# Designing a minibinder for a Methanofollis KaiC-like domain protein

This site on a KaiC-like domain-containing protein from Methanofollis poses a mixed chemical problem. Hydrophobic side chains on helices and strands lie beside highly charged loops, so a binder has to cover nonpolar surface without stranding charges away from water.

Target sequence: MEREDRRSTGLVGLDLALEGGIPKGAVILVVGNPLNGLDLFARQFWQIEEEKSDGGTYLILDGDPLEGMIDVREKKLGQFGDLMQGERVVVDSLSTLILDHGLDAALDLIRQAQDYARREGANVLCTLYEGLHSPIEEIRLFRAADGYFELRQQIDGSEVQRKMGIFKMKGLDLPNQLVPYNITAEGLELSTTKRVV

Starting minibinder, 87 residues: SLDPRSERPFIYIDYRRRRSPNARVRLRYTVGIRPASSSSALSPVEEVPTVFRSLAELFRYLERRFPGAEVDVRDSRGQVGRYRLRR

Structure prediction before any mutation:
């Protein structure tokens, strides 16, 4: 995979773990919840300015839209593809879409997102809630996606440790990596120390 | 710079936002080169004048110039990591 075909996630540590960023044209599923920064990750990705774009698209099902987001709670699934514009698209959340319309409908949306992303050289990020879907559903989603990231939280003694897992990224030969991160007043911050000995 | 192997580039990422509260975030990446003979982390750094739009562009430049070198990576909030460039 050529490095020049990558797009920044907005998080330097994640970009470094991905050897420059996510491949353009990829659809990424990100699993987490609000307590581990899923919403912040999605918003930070969407807010990055592209050089020659008027902006990305944030399709919101899960809550009231912030300025610039598109409320899709009352829209038909067949309209979602036509709403996608720009290089950075978010679907928040794919989990709610699965609950409302079933897994096959969500898999169809992933295919629409892949077609859009490939055609426009864009990236689509879809959020999923951890623990909400069956293992069979998770396997089918994992198979369909170009990338699959998980935000994880662990208790280690008296401390909460947060790590992002990069479990799939089509076109990159990655070991399974766990990248530590923090939630700060300014948003989600990934930090990776990749030492060469 | 007399010896490419005596120089150790570091990446300084200037993560600046030009915004109202809802404005987009603009990313830019710059490169500083510290001579290997420097005895201090505070020694002067030669800044490459090119501004890169992505880490991928930055790494391509560095790998051509300093194959196999180690790169220190920093952003406006501190040390991010260290990476070995491709040969």
């Amino acid at each position: 995979m050529e490095r020049e075909d990558r797009r920044s996630t907005g998080l330097v540590g994640l970009d470094l773990a991905l050897e420059g960023g996510i491949p353009k044209g990829a659809v990424i599923l990100v699993v987490g919840n609000p307590l581990n920064g899923l919403d912040l990750f999605a918003r930070q990705f969407w807010q990055i300015e592209e050089e020659k774009s008027d902006g990305g698209t944030y399709l919101i099902l899960d809550g009231d839209p912030l300025e610039g987001m598109i409320d899709v709670r009352e829209k038909k699934l067949g309209q979602f593809g036509d709403l996608m514009q720009g290089e950075r698209v978010v679907v928040d959340s794919l989990s709610t879409l699965i609950l409302d319309h079933g897994l096959d409908a969500a898999l169809d949306l992933i295919r629409q997102a892949q077609d859009y992303a490939r055609r426009e050289g864009a990236n689509v990020l879809c959020t999923l809630y951890e623990g909400l879907h069956s293992p069979i559903e998770e396997i089918r989603l994992f198979r369909a996606a170009d990338g699959y990231f998980e935000l994880r939280q662990q208790i280690d003694g008296s401390e909460v440790q947060r790590k992002m897992g990069i479990f799939k990224m089509k076109g990159l030969d990655l070991p399974n990596q766990l990248v530590p991160y923090n939630i700060t007043a300014e948003g989600l911050e990934l930090s990776t120390t990749k030492r060469v000995v | 710079s007399l010896d490419p192997r005596s120089e150790r580039p570091f990446i300084y990422i200037d993560y600046r936002r030009r915004r109202s509260p809802n404005a987009r975030v603009r990313l830019r990446y710059t490169v500083g080169i510290r001579p290997a003979s420097s005895s201090s982390a505070l020694s002067p750094v030669e800044e490459v004048p090119t501004v890169f739009r992505s880490l991928a562009e930055l790494f391509r430049y560095l790998e051509r110039r300093f194959p196999g070198a180690e790169v220190d990576v920093r952003d406006s909030r501190g040390q991010v990591g260290r990476y070995r460039l491709r040969r």

Every structure and outcome here reflects a prediction model's reading of the interface, not an experiment. Each round modifies the best design so far, called the reference. Changes always refer to the binder, and target residues are marked as such.

## Helix 1 and the neighboring strands

Round 1 makes L27→G/P49→A/A56→D. L27 on strand 2 rests against target I48, loop residue P49 has no lasting contact, and A56 on helix 1 meets target R3 and R6. Predicted affinity falls. No reliable pose emerges, so the cause is unclear, though glycine would remove packing and could loosen the strand.

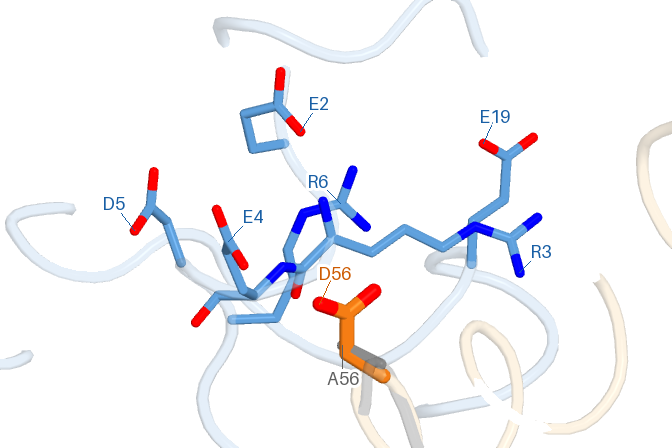
A56→D overlaid on the reference pose, with the old side chain gray, the new one orange, and target residues including R3, R6 and E19 blue. Here and below, any dashes link polar atoms that lie close in one sampled model; the discussion ignores those that don't recur across predictions.

Round 2 tries R60→M/F66→Y. R60 on helix 1 forms a salt bridge with target E4, while loop residue F66 has no steady partner. Predicted affinity rises sharply, and this becomes the reference. M60 lies against target R3, Y66 still has no partner, and binder Y15 gains a hydrogen bond to the target G10 backbone. Methionine may suit the hydrocarbon stem of that arginine, but neither change can be credited alone.

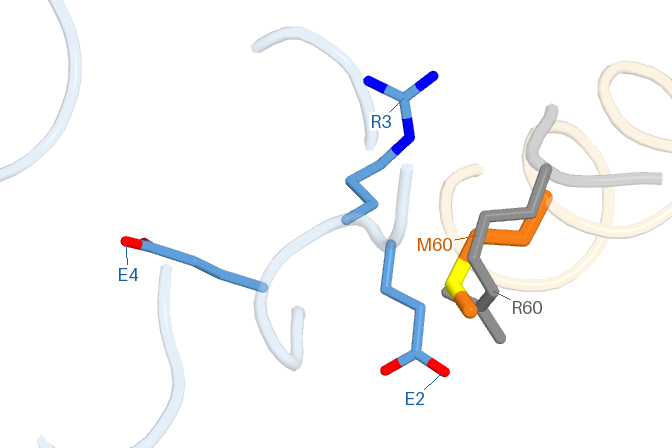
R60→M beside target E2, R3 and E4.

Round 3 makes Y15→M/F59→H. Y15 on strand 1 bonds to target G10 and covers target V12, while F59 on helix 1 contacts target R3, L16 and E19. The pair is predicted to be deleterious. M15 keeps only the valine contact. H59 hydrogen-bonds to target R3 but leaves its other partners, and binder E63 and Y83 lose their bonds to that arginine. Histidine may disturb the network around it.

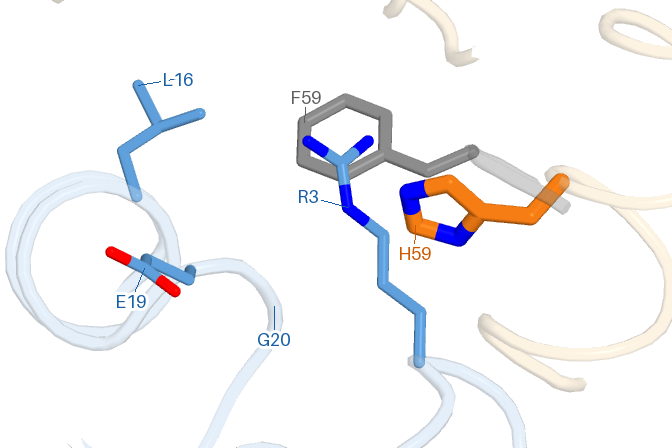
F59→H with target R3, L16, E19 and G20.

Round 4 tests Y15→H/R17→S on strand 1. Y15 has the same partners, and R17 only brushes target G10, Q44, E186 and L188. The result is predicted to be neutral, so the reference stays. H15 still covers target V12 without the backbone bond, and S17 makes no lasting contact. That bond seems dispensable here, which casts suspicion on F59→H in round 3.

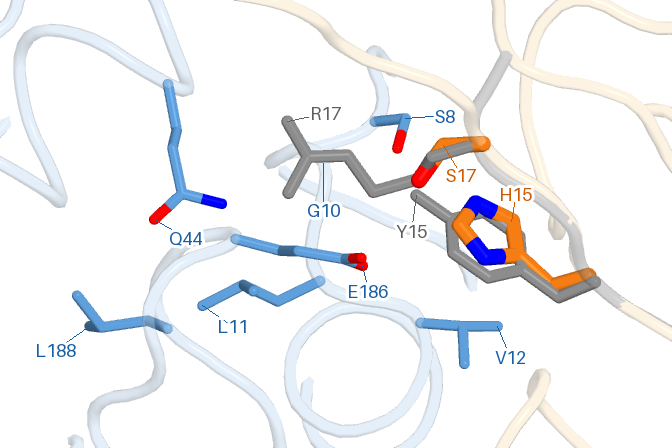
Y15→H/R17→S near target G10, V12, Q44 and L188.

## Around target V12 and L16

Round 5 introduces R24→I/L55→S. R24 on strand 2 bonds to the target W46 backbone and lies along target Q47 and E49. L55 on helix 1 nestles among target V12, D15, L16 and G20. Predicted affinity decreases steeply. The binder cannot be placed with confidence. Serine plausibly leaves the nonpolar patch uncovered, although losing R24 may contribute.

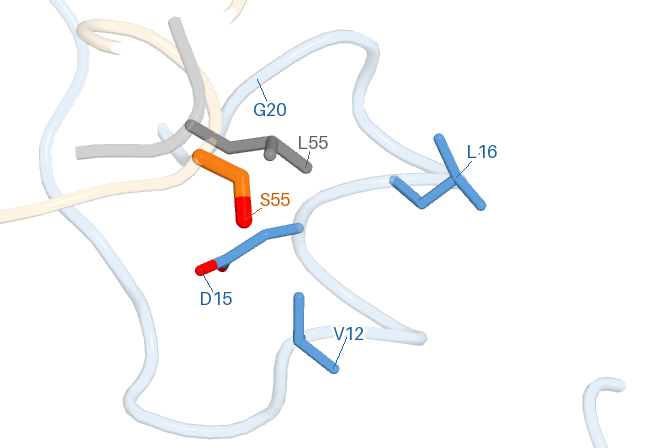
L55→S overlaid on the reference pose, with target V12, D15, L16 and G20.

Round 6 makes L55→Y/A56→H/E63→W, all on helix 1. L55 occupies that patch, A56 sits against target R3, R6 and G20, and E63 pairs with target R3. The combination is predicted to be strongly deleterious. There is no dependable pose to inspect, but three bulky rings could crowd the helix face while also removing a salt bridge.

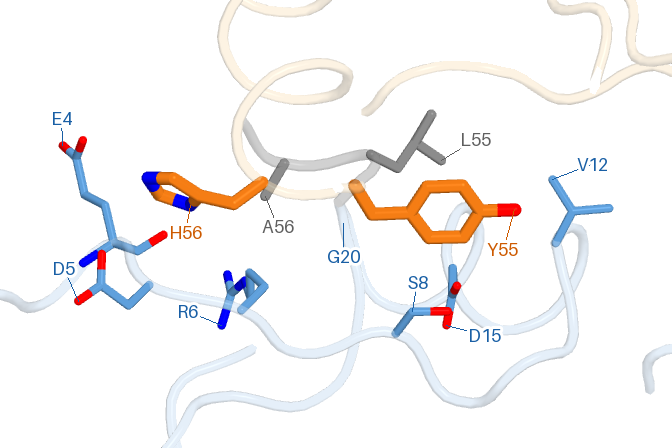
L55→Y/A56→H among target R6, V12, D15 and G20.

Round 7 tries Y15→G/G81→Q. Y15 engages target G10 and V12, and G81 on strand 4 grazes target L16. Predicted affinity falls sharply, and the binder's placement becomes uncertain. Unlike histidine, glycine offers no side chain to cover the valine. Glutamine might also lack room at position 81.

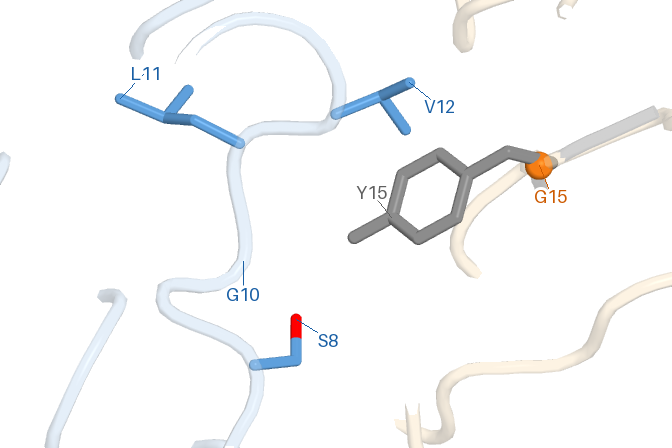
Y15→G beside target S8, G10, L11 and V12.

## Strand 2 and the target's N-terminal loop

Round 8 makes V25→I/R82→L. V25 on strand 2 pairs its backbone with target Q47 and E49 and leans on the glutamine. R82 on strand 4 skims target L16, V196 and V197. Predicted affinity increases, and both changes carry forward. I25 keeps the pairing and also reaches target Q44 and I48, while L82 hardly contacts anything. Binder R17 gains a salt bridge to target E189, and binder R19 a hydrogen bond to target Q47. Isoleucine, larger but still strand-friendly, is a plausible contributor, though it is not tested alone.

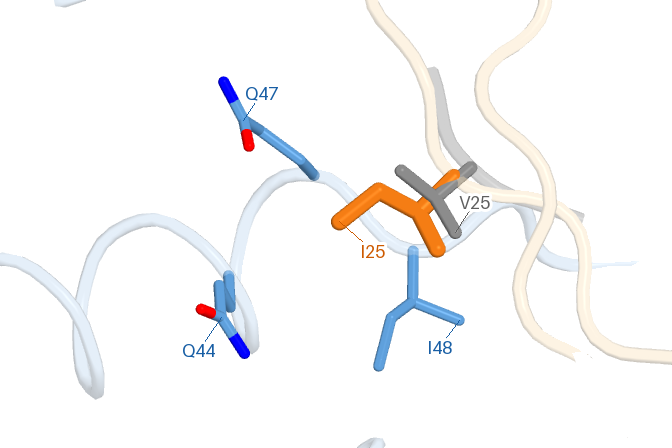
V25→I with target Q44, Q47 and I48.

Round 9 tests L58→V/M60→R/L82→V. On helix 1, L58 has no steady target partner and M60 touches target R3 and E4. L82 grazes target L16. The set is predicted to be beneficial and becomes the reference. R60 bonds to the backbone of target R3 and E4 and pairs with target D5, while neither valine makes much contact. Binder R64 now pairs with target E2, and target E19 trades binder R86 for Y83. Arginine plausibly suits this acidic loop, so round 2 need not mean methionine is preferred.

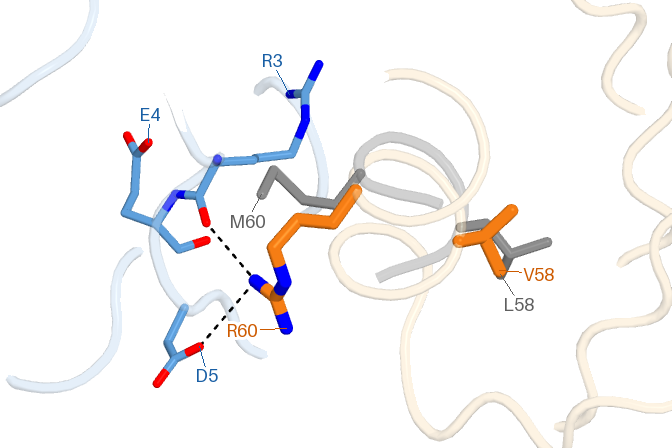
M60→R/L58→V with target R3, E4 and D5.

Round 10 makes R19→E/R24→N. R19 on strand 1 bonds to target Q47, while R24 now contacts target E49 and the target D54 backbone. Predicted affinity decreases. E19 has no partner, and N24 hydrogen-bonds to target E49 but loses the backbone link. Shorter reach and less positive charge near an acidic loop may both matter.

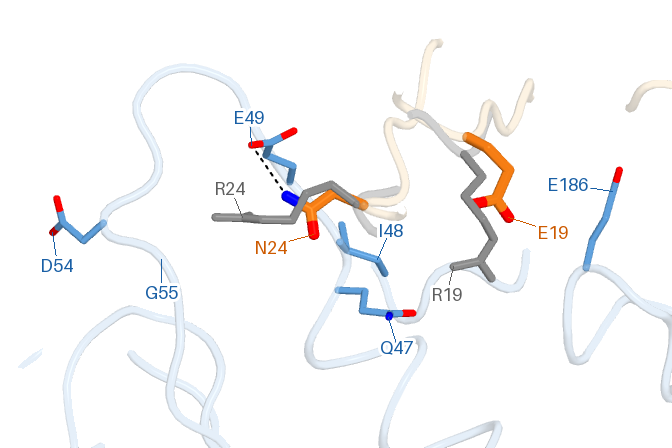
R24→N/R19→E near target Q47, E49, D54 and E186.

Round 11 tries R60→V/V73→Y. R60 holds target R3, E4 and D5, and V73 on strand 3 touches target L16. Predicted affinity falls a long way. V60 offers only packing, while Y73 reaches target V12 and L16. Binder V80 loses target V12, and binder R19 and R64 lose polar links. Weaker loop contacts and crowding by tyrosine are both reasonable explanations.

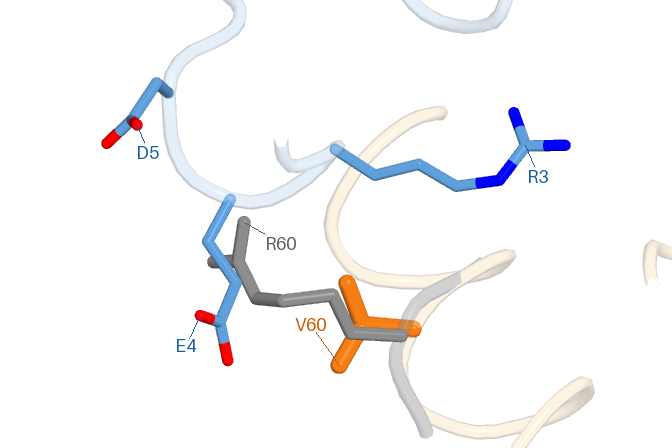
R60→V beside target R3, E4 and D5.

## The hydrophobic center and its polar rim

Round 12 makes R19→H/L55→T. R19 bonds to target Q47, and L55 contacts target D15, L16 and G20. This is predicted to be highly deleterious. H19 loses its partner, and T55 hydrogen-bonds to target S8 and D15 but leaves target L16. The binder shifts, and its R17 loses its bonds to the target backbone. The new polar contacts apparently cannot repay these losses.

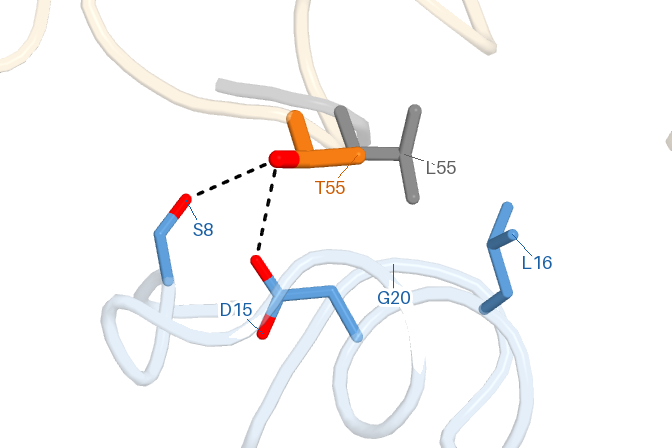
L55→T with target S8, D15, L16 and G20.

Round 13 tests R17→S/E63→S/Q79→R. R17 now bonds to the backbone of target G10 and L188 and pairs with target E189. E63 pairs with target R3, and Q79 on strand 4 brushes target R195. Predicted affinity decreases greatly. Neither serine holds a contact, R79 merely grazes target T192, and binder F59, R60 and R64 lose links to the target's N-terminal loop. R17→S was tolerated in round 4, but may cost more now that the arginine is engaged.

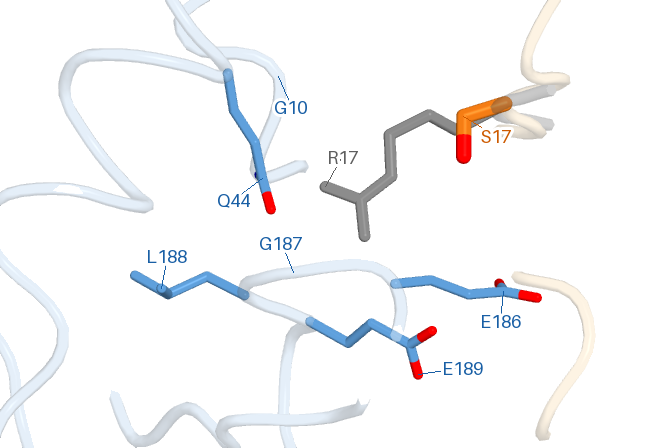
R17→S near target G10, L188 and E189.

Round 14 introduces L27→K/V80→Q. L27 rests on target I48, and V80 on strand 4 covers target V12 and L190. The pair is predicted to be severely deleterious, with no trustworthy pose. Burying polar groups against these nonpolar partners would probably cost hydration for little return.

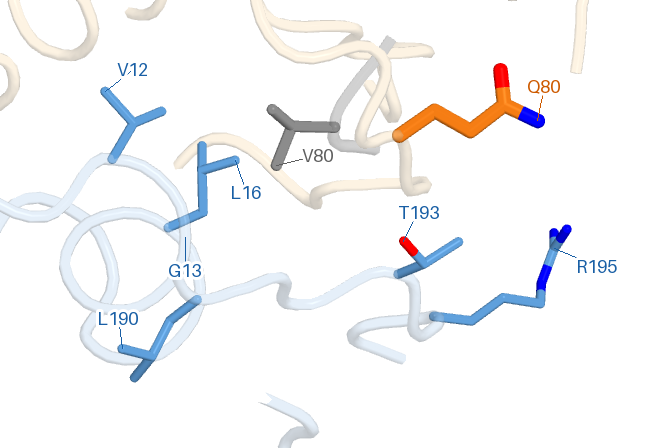
V80→Q among target V12, L16 and L190.

Round 15 makes R17→M/L27→V/E63→N. R17 holds target G10, L188 and E189, L27 meets target I48, and E63 pairs with target R3. Predicted affinity falls steeply. M17 only rests against target G10, V27 and N63 scarcely reach the target, and binder L55 loses target L16. Lost charge pairing and shortened reach probably add up.

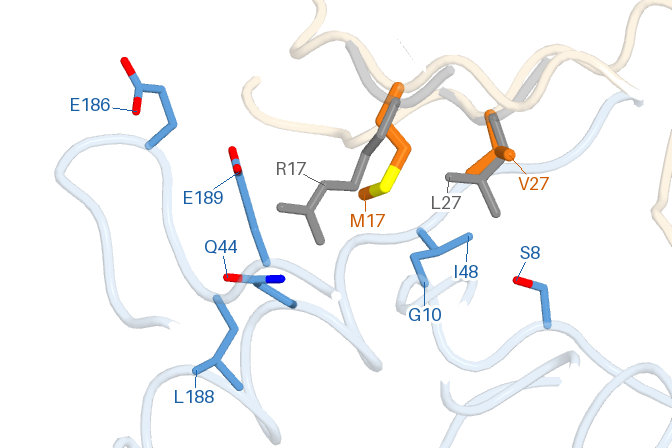
R17→M/L27→V with target G10, I48, L188 and E189.

Round 16 tries Y15→I/A23→H/Y83→E. Y15 engages target G10 and V12, and A23 on strand 2 skims target Q47. Y83 on strand 4 hydrogen-bonds to target R3 and E19 and touches target L16. Predicted affinity decreases sharply. I15 keeps only the valine contact, H23 adds a backbone hydrogen bond with target Q47, and E83 retains only target L16. A carboxylate likely fits poorly beside that leucine and target E19, though the other changes may share the cost.

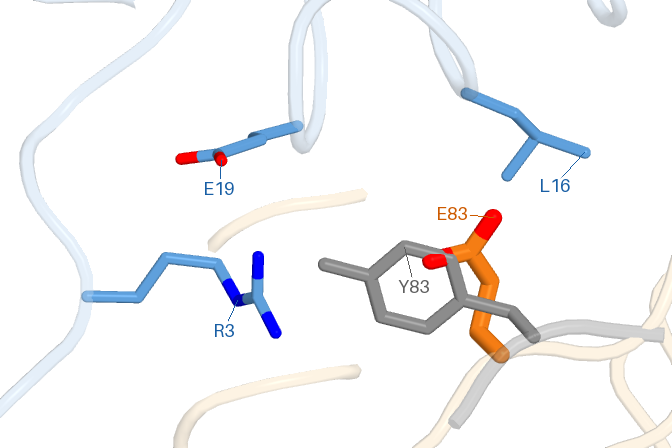
Y83→E beside target R3, L16 and E19.

## The whole interface

The best design is the round 9 reference, with predicted affinity far above the start and a confidently modelled interface. Its net changes are V25→I/L58→V/F66→Y/R82→V, since position 60 returns to arginine.

Final sequence: SLDPRSERPFIYIDYRRRRSPNARIRLRYTVGIRPASSSSALSPVEEVPTVFRSLAEVFRYLERRYPGAEVDVRDSRGQVGVYRLRR

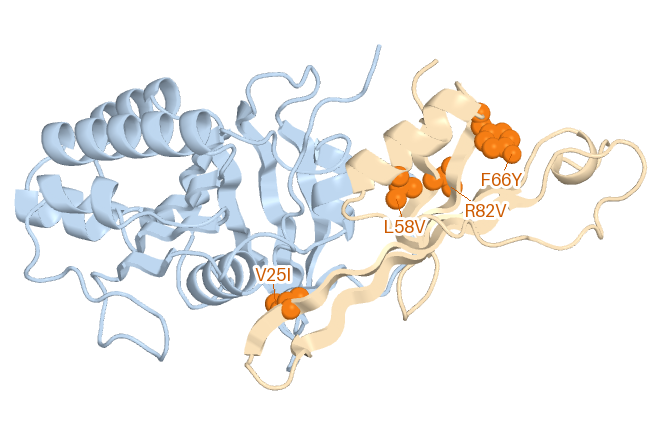
The final complex, with the target pale blue, the binder pale orange, and side chains that differ from the start as orange spheres.

The predictions favor a snug nonpolar center, with binder L55, V73 and V80 over target V12, L16 and L190, flanked by aromatic rings at binder positions 15, 59 and 83. On strand 2, they favor backbone pairing through I25, with both I25 and L27 covering target I48.

Around the rim, they favor long charged side chains: binder R17 toward target E189, R60 and R64 toward the acidic N-terminal loop, E63 against target R3, and binder R19 and R24 along the target's Q47 to D54 stretch.

Because changes come in groups, these individual preferences are inferences. The predictions argue against polar or oversized residues in the center, glycine at contacting strand positions, and trimming charged side chains that already have partners.